Q: The target is Mobile element protein, with this sequence: MRARRNKTVAQQCRYYGIENIYDYMVSVYINGNITPFREMYKELCTDAQRLFIDYIFDEVPRVYHQEIIRATI

The starting antibody Fv, numbered sequentially along each chain, is: VH: QVQLVQSGAEVKKPGASVKVSCKGSGYHFTFYNIHWVRQAPGQRLEWIGEIDPIDGIAKYNQKFKGRVTLTVDISASTAYMELSSLRSEDTAVYYCARLAFLLGVFSLGIWGQGTLVTVSS VL: DVVMTQSPLSLPVTPGEPASISCRSSQSLVDSDGNNLLNWYLQKPGQSPQLLIYGASNRASGVPDRFSGSGSGTDFTLKISRVEAEDVGVYYCMQSLQGSFTFGQGTKVEIK

A model of the two together, with the target as the first chain:
């Protein structure tokens, strides 16, 4: 049914119907939805994953940096 | 500079409705769910419900079922709580609070200043 | 609903003395990962609640280290090692394990 892997940012936005997929992923984590968060991260292509990590350091409060990064492993 | 700022005090008659606003600033509004809690004079804090700003889906304490409606306006970074069919026992200070999930624990770390709603005949 | 019960409900203290507040839940607050979903709040006179302790034992940002939390399962304790005048107010425990969050009755700490 679904194209679940190796998605660009644009493809992930279309798949979930979300304008800013990185904001959405952070919200999913911060509201305790760890398994969906991990799934959404794994669906991204490598370049989009690297940009997400940069996004965390740029936009997310420091208290979350370590634990969100651990959730991506 | 993260804050939640609520609308001012309200005086209402029994049977009326009240709508309290809660404007978030200094943070990414869509990252965090907004919770509503009230405190009647001399009583404990009482949870009313929560809303997810991304999808607008709310969850409610069963005690308030059918009388409370939670909404958000993302473009204004503002959450709203509307309570209908007011009774004198609804007299309370109403708070909004921001949920966080940190180190595996849900907590309400940021609170609005509170809105006094007085219901009197 | 999970019932939260605090004791004592009133706690007069002399400045510099320790204080201890107990919170008991009607159900275990341990989740599947072993976290205790128990939080402590202080509501100073005329103010909104402020988070002191999350997860039974973690101090929130900016909270002095004279505040400590302990306990697991159904029994939790908040301790203030040396009470200061600014610590007066009502202390609440709150469970965040189940969707309708519930609070204890509050413990009013005041200077005697």
């Amino acid at each position: 049914m679904r194209a679940r892997r190796n998605k660009t940012v644009a493809q992930q936005c279309r798949y979930y119907g979300i304008e800013n997929i990185y904001d959405y992923m952070v919200s999913v984590y911060i509201n305790g939805n760890i398994t969906p968060f991990r799934e959404m991260y794994k669906e991204l292509c490598t370049d989009a994953q690297r940009l997400f990590i940069d996004y965390i350091f740029d936009e997310v409060p420091r208290v979350y940096h370590q634990e969100i990064i651990r959730a991506t492993i | 500079q993260v804050q939640l700022v609520q609308s001012g005090a309200e005086v209402k008659k029994p049977g009326a409705s009240v709508k309290v606003s809660c404007k978030g600033s200094g943070y990414h509004f869509t990252f965090y769910n907004i919770h509503w809690v009230r405190q009647a004079p001399g009583q404990r804090l009482e949870w009313i419900g929560e809303i997810d700003p991304i999808d607008g889906i709310a969850k409610y304490n069963q005690k308030f079922k059918g009388r409370v409606t939670l909404t958000v306006d993302i473009s204004a970074s503002t959450a709203y709580m509307e309570l209908s069919s007011l009774r004198s026992e609804d007299t309370a200070v109403y708070y909004c609070a921001r949920l966080a999930f940190l180190l595996g624990v849900f907590s309400l770390g940021i609170w609005g200043q509170g809105t006094l709603v007085t219901v009197s005949s | 609903d999970v019932v939260m019960t605090q004791s004592p409900l009133s706690l007069p203290v002399t400045p510099g003395e320790p204080a201890s507040i107990s919170c008991r839940s009607s159900q275990s607050l341990v989740d599947s990962d072993g976290n205790n979903l128990l939080n402590w709040y202080l509501q100073k006179p005329g103010q909104s609640p402020q988070l002191l302790i999350y997860g039974a034992s973690n101090r929130a940002s900016g909270v002095p280290d004279r505040f400590s939390g302990s306990g697991s399962g159904t029994d939790f304790t908040l301790k203030i090692s040396r009470v200061e005048a600014e610590d007066v107010g009502v202390y609440y425990c709150m469970q965040s394990l189940q969707g309708s969050f519930t609070f204890g009755q509050g413990t009013k700490v005041e200077i005697k």

A: Every structure and effect described here rests on a computed prediction of the interface, not on measurement.

Q: Heavy Thr30 has a backbone hydrogen bond with target Ser27, heavy Tyr32 rests on target Ile30, and heavy Leu102 lies against target Val63 and Tyr64. Would a variant with heavy T30L, Y32V and L102M be expected to bind less well than the starting design?

A: Yes, much weaker binding is predicted. No reliable bound arrangement emerges, and the loss cannot be assigned to any one replacement. The starting design remains the parent, meaning the best so far.

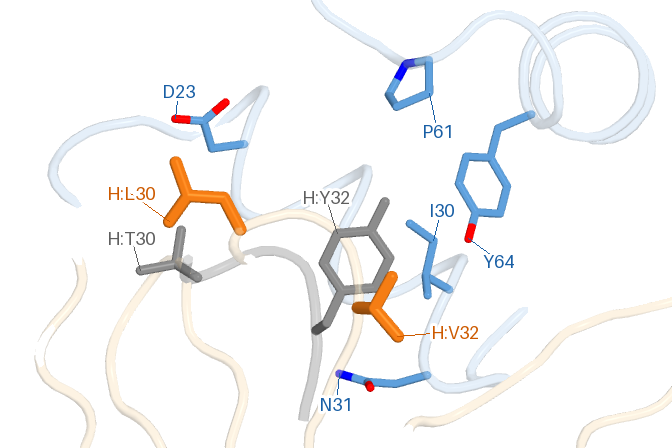
Heavy Y32V and T30L near target Asp23, Ile30 and Asn31, with old side chains gray, new ones orange and target residues blue. Each close-up shows one of several predicted models, with close polar atoms joined by dashes; the discussion ignores those that don't recur across predictions.

Q: Heavy Phe101 nestles against target Ile30, Asn31, Gly32 and Ile34, with backbone hydrogen bonds to Ile30 and Tyr64. Is the heavy F101L variant predicted to bind more weakly than the parent, or more strongly?

A: Far more weakly, by prediction, and its placement is uncertain. Leucine is still hydrophobic, so this patch probably needs the breadth of a flat ring.

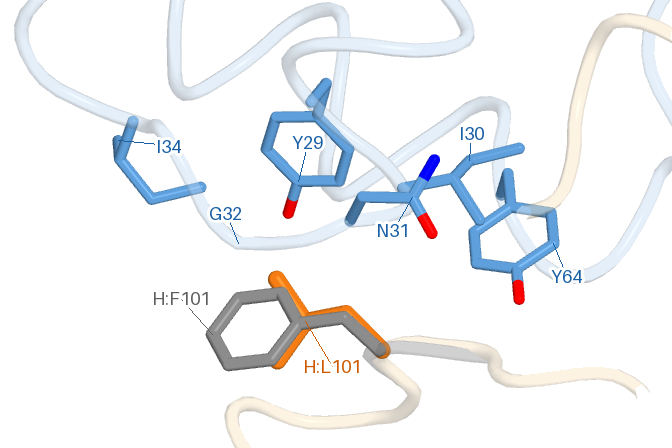
Heavy F101L beside target Ile30, Asn31, Gly32 and Ile34.

Q: Heavy His28 hydrogen-bonds to target Glu59, heavy Phe31 contacts target Asp23, Val26, Ile30, Tyr55 and Val60, and heavy Phe106 covers target Asn31 and Gly32. What is your verdict on heavy H28R, F31I and F106H together: a help, a hindrance, or neither?

A: A major predicted hindrance. The modelled complex is too uncertain to read, and this variant alone cannot separate the replacements.

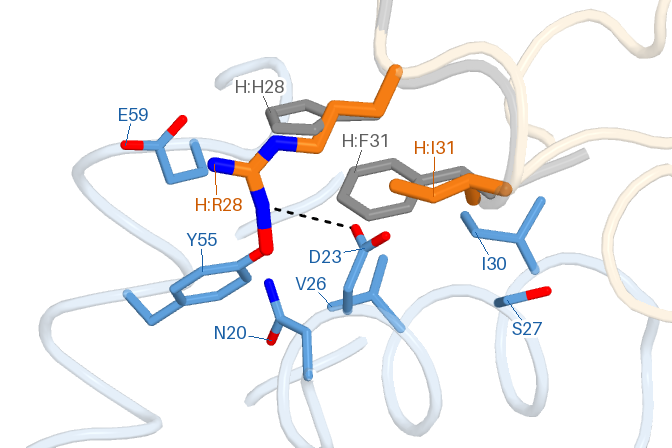
Heavy F31I and H28R with target Asp23, Val26, Ile30, Tyr55 and Glu59.

Q: Does heavy F101W, enlarging the ring that sits against target Ile30 and Ile34, impair modelled binding?

A: No, predicted binding is left about intact. Tryptophan preserves the contacts and backbone hydrogen bonds, and also reaches target Tyr29. That supports a preference for an aromatic ring, but the extra reach brings no clear gain, so the parent stays.

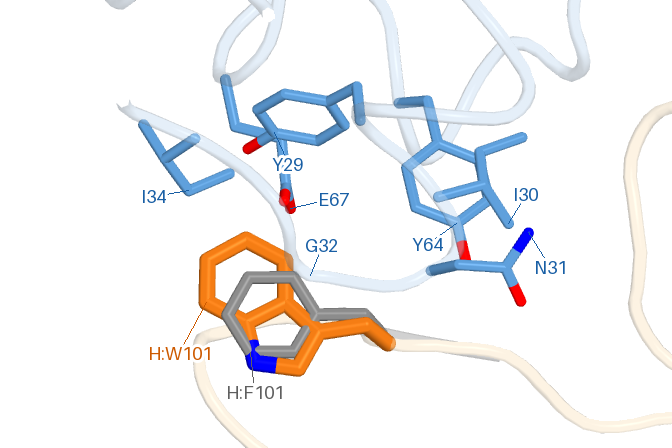
Heavy F101W among target Tyr29, Ile30, Ile34 and Tyr64.

Q: Suppose heavy F106H alone were present, changing the ring over target Asn31 and Gly32. Would this become a poorer binder?

A: Yes, a much poorer one is predicted, with no dependable placement. Histidine's smaller, more polar ring may cover that surface badly. This replacement could suffice to explain the loss in the earlier combination containing it.

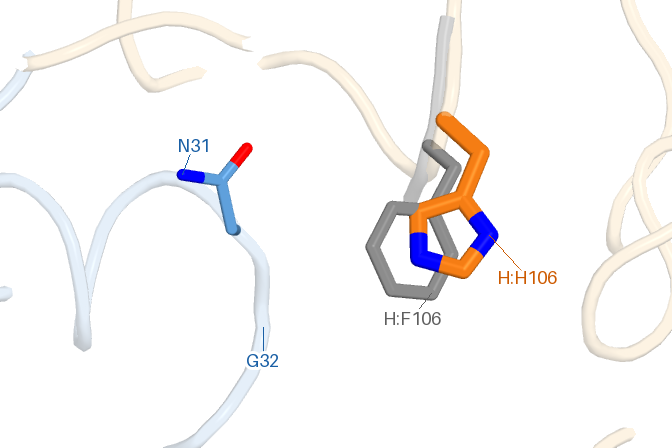
Heavy F106H, laid onto the parent's pose, beside target Asn31 and Gly32.

Q: Say we introduce only heavy H28R, where histidine hydrogen-bonds to target Glu59. Gain, loss, or no real change?

A: A predicted gain. Arginine forms salt bridges with target Asp23 and Glu59 and a hydrogen bond to target Tyr55. Its length and positive charge seem suited to this acidic spot, and the variant becomes the parent.

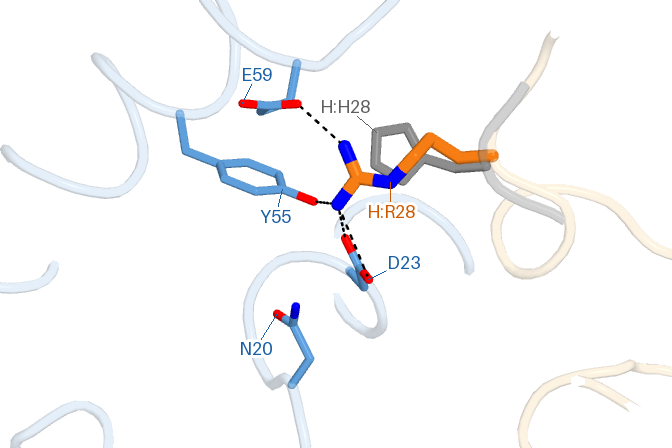
Heavy H28R with target Asp23, Tyr55 and Glu59.

Q: Heavy F106K puts lysine in place of the ring on target Asn31 and Gly32. Would this variant be expected to bind less well than the parent?

A: Yes, weaker binding is expected. Lysine only grazes those residues. Heavy Leu99 now meets target Asn31 and heavy Phe101 meets target Tyr29, but in this parent that apparently fails to make up for the ring.

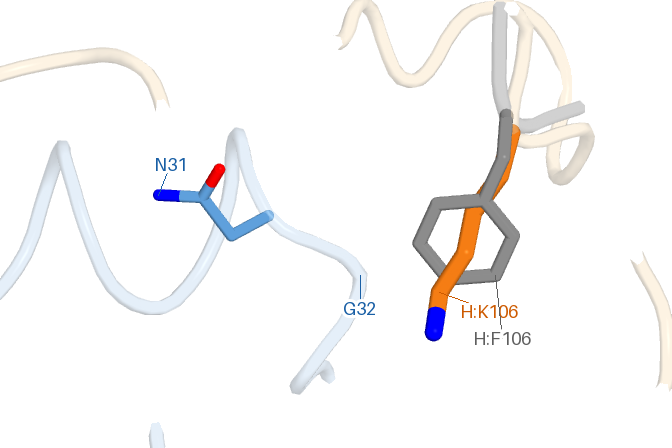
Heavy F106K near target Asn31 and Gly32.

Q: Heavy Phe31 sits among target Asp23, Val26, Ile30, Val60 and Pro61. Heavy Leu102 contacts target Val63 and Tyr64, and heavy Leu103 has a backbone hydrogen bond with target Glu67. Would heavy F31Y, L102F and L103V make predicted binding weaker or stronger?

A: Much weaker, as modelled. Heavy Tyr31 trades target Asp23 and Val60 for Tyr64, heavy Phe102 finds no lasting contact, and heavy Val103 meets target Tyr29. Heavy Phe101 also loses its backbone bond to target Ile30 and its hold on Gly32 and Ile34. The interface appears to shift, though no single cause is isolated.

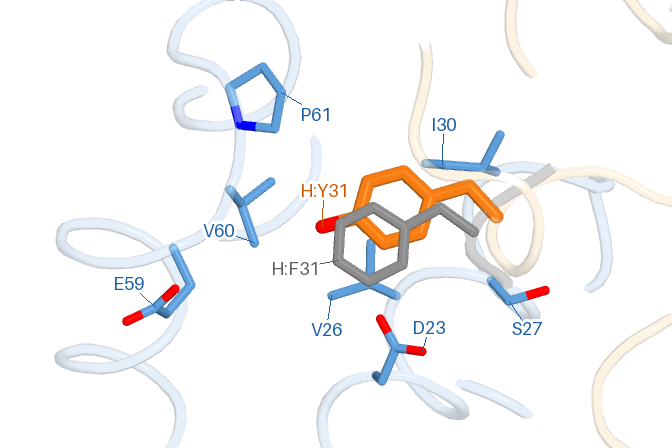
Heavy F31Y among target Asp23, Val26, Ile30, Val60 and Pro61.

Q: Heavy Ala100 just brushes target Ile30 and Tyr64. Is heavy A100D a help, a hindrance, or neither?

A: Neither, really, in the prediction. Aspartate only skims target Tyr64. Heavy Tyr32 gains contact with that tyrosine, while heavy Phe31 leaves target Ile30 and heavy Thr30 and Asn33 lose backbone hydrogen bonds. These shifts may offset one another, and the parent is unchanged.

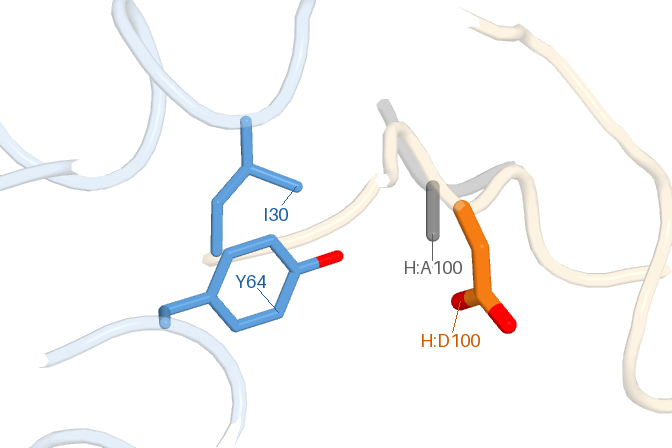
Heavy A100D beside target Ile30 and Tyr64.

Q: Light Leu37 makes no consistent contact with the target. Does light L37Q impair predicted binding?

A: No, computed binding is about the same. Glutamine does not engage the target either, which probably explains the indifference. The parent stays.

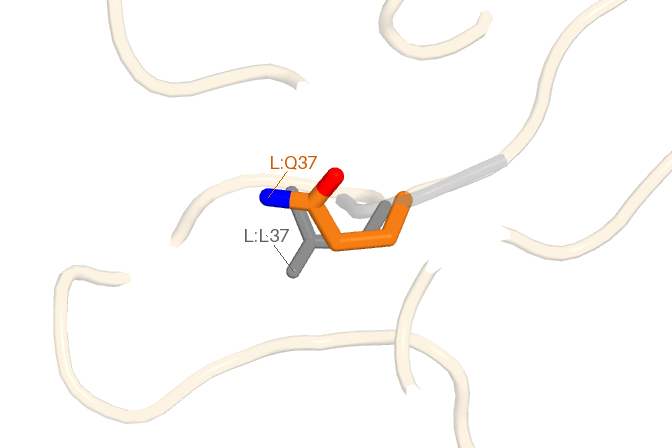
Light L37Q, with no target residue near enough to draw.

Q: Heavy Ala100 lies at the edge of target Ile30 and Tyr64, heavy Phe101 covers the patch around target Gly32, and heavy Leu102 meets target Val63 and Tyr64. Suppose heavy A100L, F101M and L102I were present. Would the binder be poorer?

A: Yes, a poorer one is expected. Heavy Leu100 and Ile102 hold no stable contacts. Heavy Met101 touches target Tyr29 and Ile30 and keeps the backbone bond to Tyr64, but gives up Asn31, Gly32 and Ile34. Thinner packing along this loop plausibly outweighs new contacts from heavy Tyr32, Ile54 and Leu99.

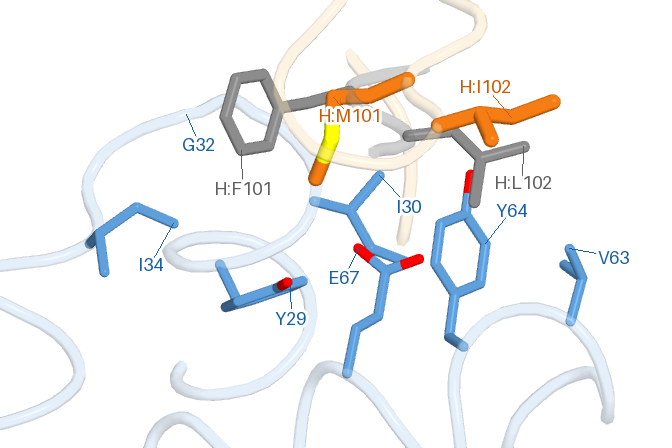
Heavy F101M and L102I with target Tyr29, Ile30, Val63 and Tyr64.

Q: Heavy Phe31 and Tyr32 both lean on target Ile30, and heavy Leu102 on target Val63 and Tyr64. Say we introduce heavy F31I, Y32F and L102G. Gain, loss, or no real change?

A: A large predicted loss, without a trustworthy bound structure. Removing the ring at heavy position 31 or the side chain at 102 could cost hydrophobic contact, but each replacement's share is unknown.

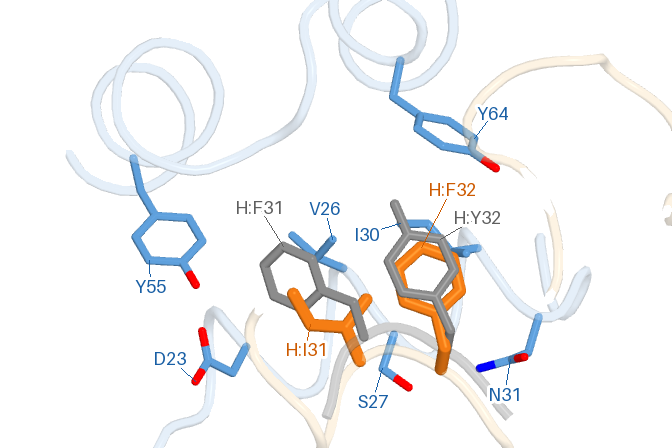
Heavy F31I and Y32F, laid onto the parent's pose, near target Val26, Ile30 and Tyr64.

Q: Heavy Phe31 and Phe101 both contact target Ile30 and its surroundings, while heavy Leu102 touches target Val63 and Tyr64. Would the heavy F31V, F101I and L102M variant be expected to bind less well?

A: Yes, far weaker binding is predicted, and no convincing complex emerges. Exchanging both rings for smaller branched side chains is a plausible cause, although the methionine may contribute.

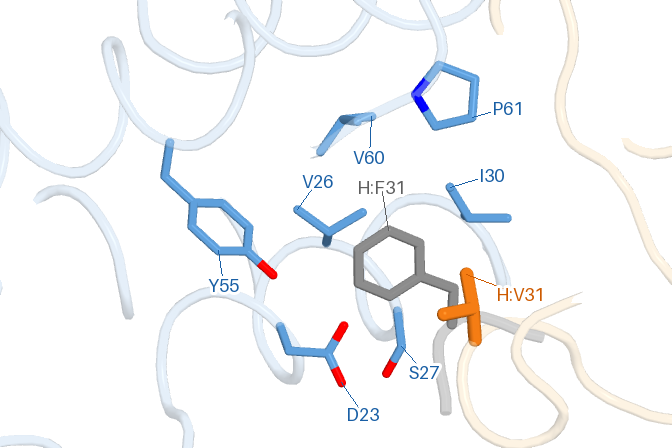
Heavy F31V among target Val26, Ile30, Tyr55, Val60 and Pro61.

Q: Would heavy F101R, replacing the ring against target Ile30, Asn31, Gly32 and Ile34, make computed binding weaker or stronger?

A: Much weaker, the prediction says. Arginine retains contact with target Ile30 and Ile34 and the backbone bond to Ile30, but loses Asn31, Gly32 and the bond to Tyr64. A flexible, charged chain seems a poor substitute for a ring on this largely nonpolar patch.

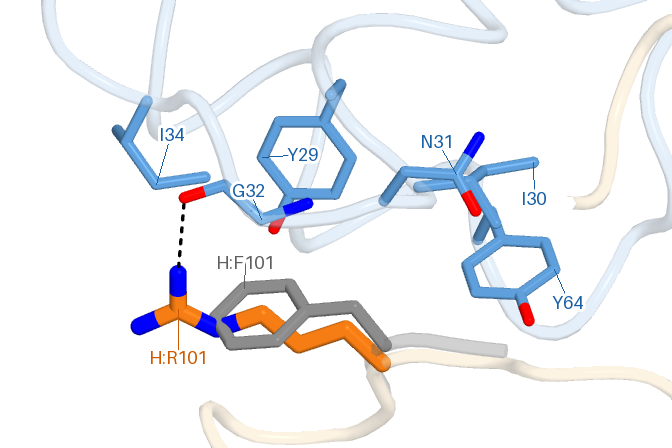
Heavy F101R beside target Ile30, Asn31, Gly32 and Ile34.

Q: Heavy Asp55 has no persistent contact with the target. What is your verdict on heavy D55L: a help, a hindrance, or neither?

A: A predicted help. Leucine settles against target Tyr24, which neighbouring heavy Ile54 already touches in the starting design. It probably extends a hydrophobic contact where aspartate offers little. This variant, also carrying heavy H28R, becomes the parent.

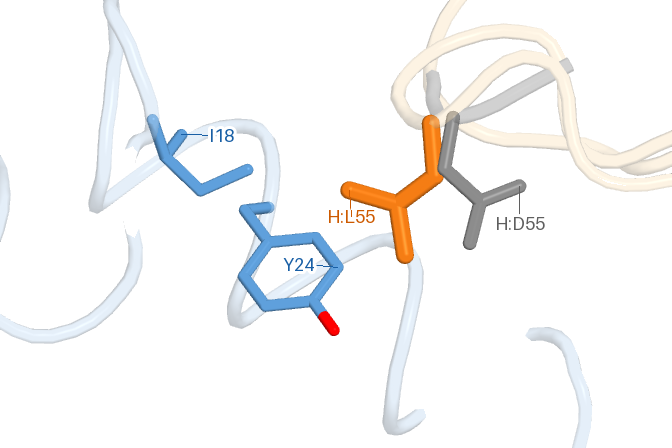
Heavy D55L near target Ile18 and Tyr24.

Q: Heavy Arg28 pairs with target Asp23 and Glu59 and hydrogen-bonds to target Tyr55. Is heavy R28K expected to impair binding?

A: No, modelled binding is essentially intact. Lysine makes the same salt bridges and hydrogen bond, suggesting that a positive charge on a long side chain is what matters. The parent keeps arginine.

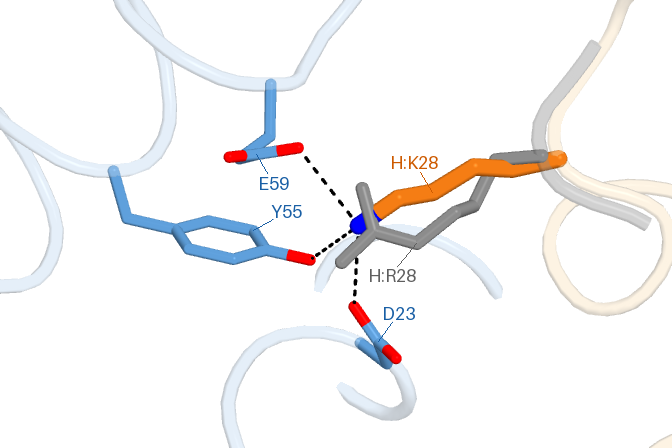
Heavy R28K with target Asp23, Tyr55 and Glu59.

Q: In this parent, heavy Ala100 grazes target Ile30 and Tyr64, heavy Phe106 rests on target Gly32, and light Leu37 has no regular target partner. Suppose heavy A100D and F106K were present with light L37Q. Would the binder be poorer?

A: No, a better one is predicted, and it becomes the parent. Heavy Asp100 hydrogen-bonds to target Tyr64, while heavy Lys106 only brushes target Asn31 and Gly32. Heavy Leu99 picks up target Asn31 as heavy Phe101 leaves it and gains target Tyr29.

Singly, in an earlier parent, these replacements are predicted to be neutral or, for heavy F106K, harmful. They may depend on one another or on heavy Leu55; the contacts do not fully explain the gain.

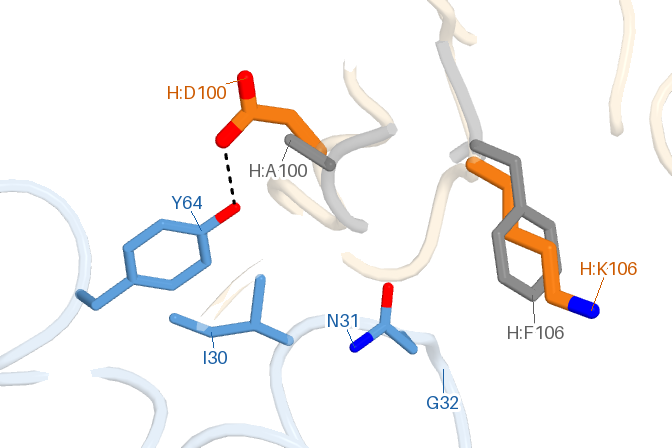
Heavy F106K and A100D with target Ile30, Asn31, Gly32 and Tyr64.

Q: Heavy Gly104 scarcely reaches target Glu67. Say we introduce heavy G104Y. Gain, loss, or no real change?

A: No real change is predicted. Tyrosine lies against target Ile34, but losing glycine's flexibility may offset that contact. It is not carried forward.

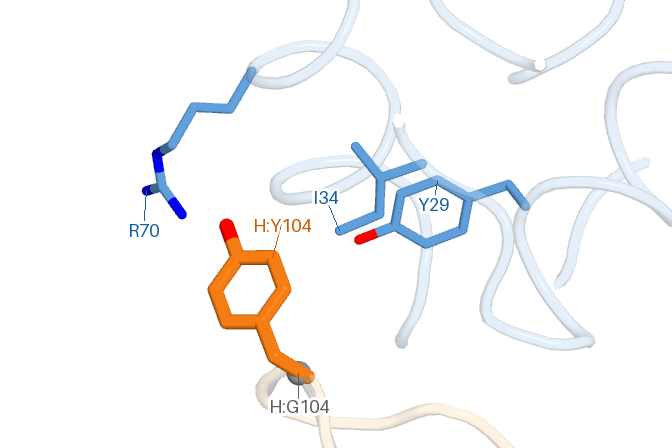
Heavy G104Y near target Tyr29, Ile34 and Arg70.

Q: Which variant ranks highest overall?

A: The one with heavy H28R, D55L, A100D and F106K plus light L37Q. It is predicted to bind far better than the starting design, with a confidently modelled interface. Its sequence is: VH: QVQLVQSGAEVKKPGASVKVSCKGSGYRFTFYNIHWVRQAPGQRLEWIGEIDPILGIAKYNQKFKGRVTLTVDISASTAYMELSSLRSEDTAVYYCARLDFLLGVKSLGIWGQGTLVTVSS VL: DVVMTQSPLSLPVTPGEPASISCRSSQSLVDSDGNNQLNWYLQKPGQSPQLLIYGASNRASGVPDRFSGSGSGTDFTLKISRVEAEDVGVYYCMQSLQGSFTFGQGTKVEIK

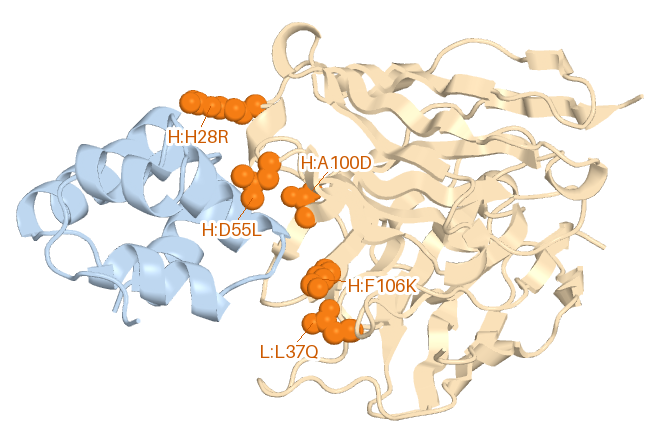
The whole final complex, with the target pale blue, the binder pale orange and side chains that differ from the start as orange spheres.

Q: What does this target want from a binder?

A: The predictions favor an interface carried by the heavy chain. That means arginine or lysine at heavy 28 for target Asp23 and Glu59, a hydrophobic leucine at heavy 55 for target Ile18 and Tyr24, and phenylalanine or tryptophan at heavy 101 over target Ile30, Gly32 and Ile34.

They also favor keeping heavy Phe31 against target Val26, Ile30 and Val60, and heavy Leu102 against target Val63 and Tyr64, though that evidence comes only from combined replacements. Heavy Asn33 and the backbone of heavy Leu103 supply hydrogen bonds to target Asn31 and Glu67, respectively. Heavy Asp100 and Lys106 are favored only as a set with light Gln37, in a parent carrying heavy Leu55.

The predictions argue against leucine or arginine at heavy 101, and against histidine or lysine as a lone replacement at heavy 106.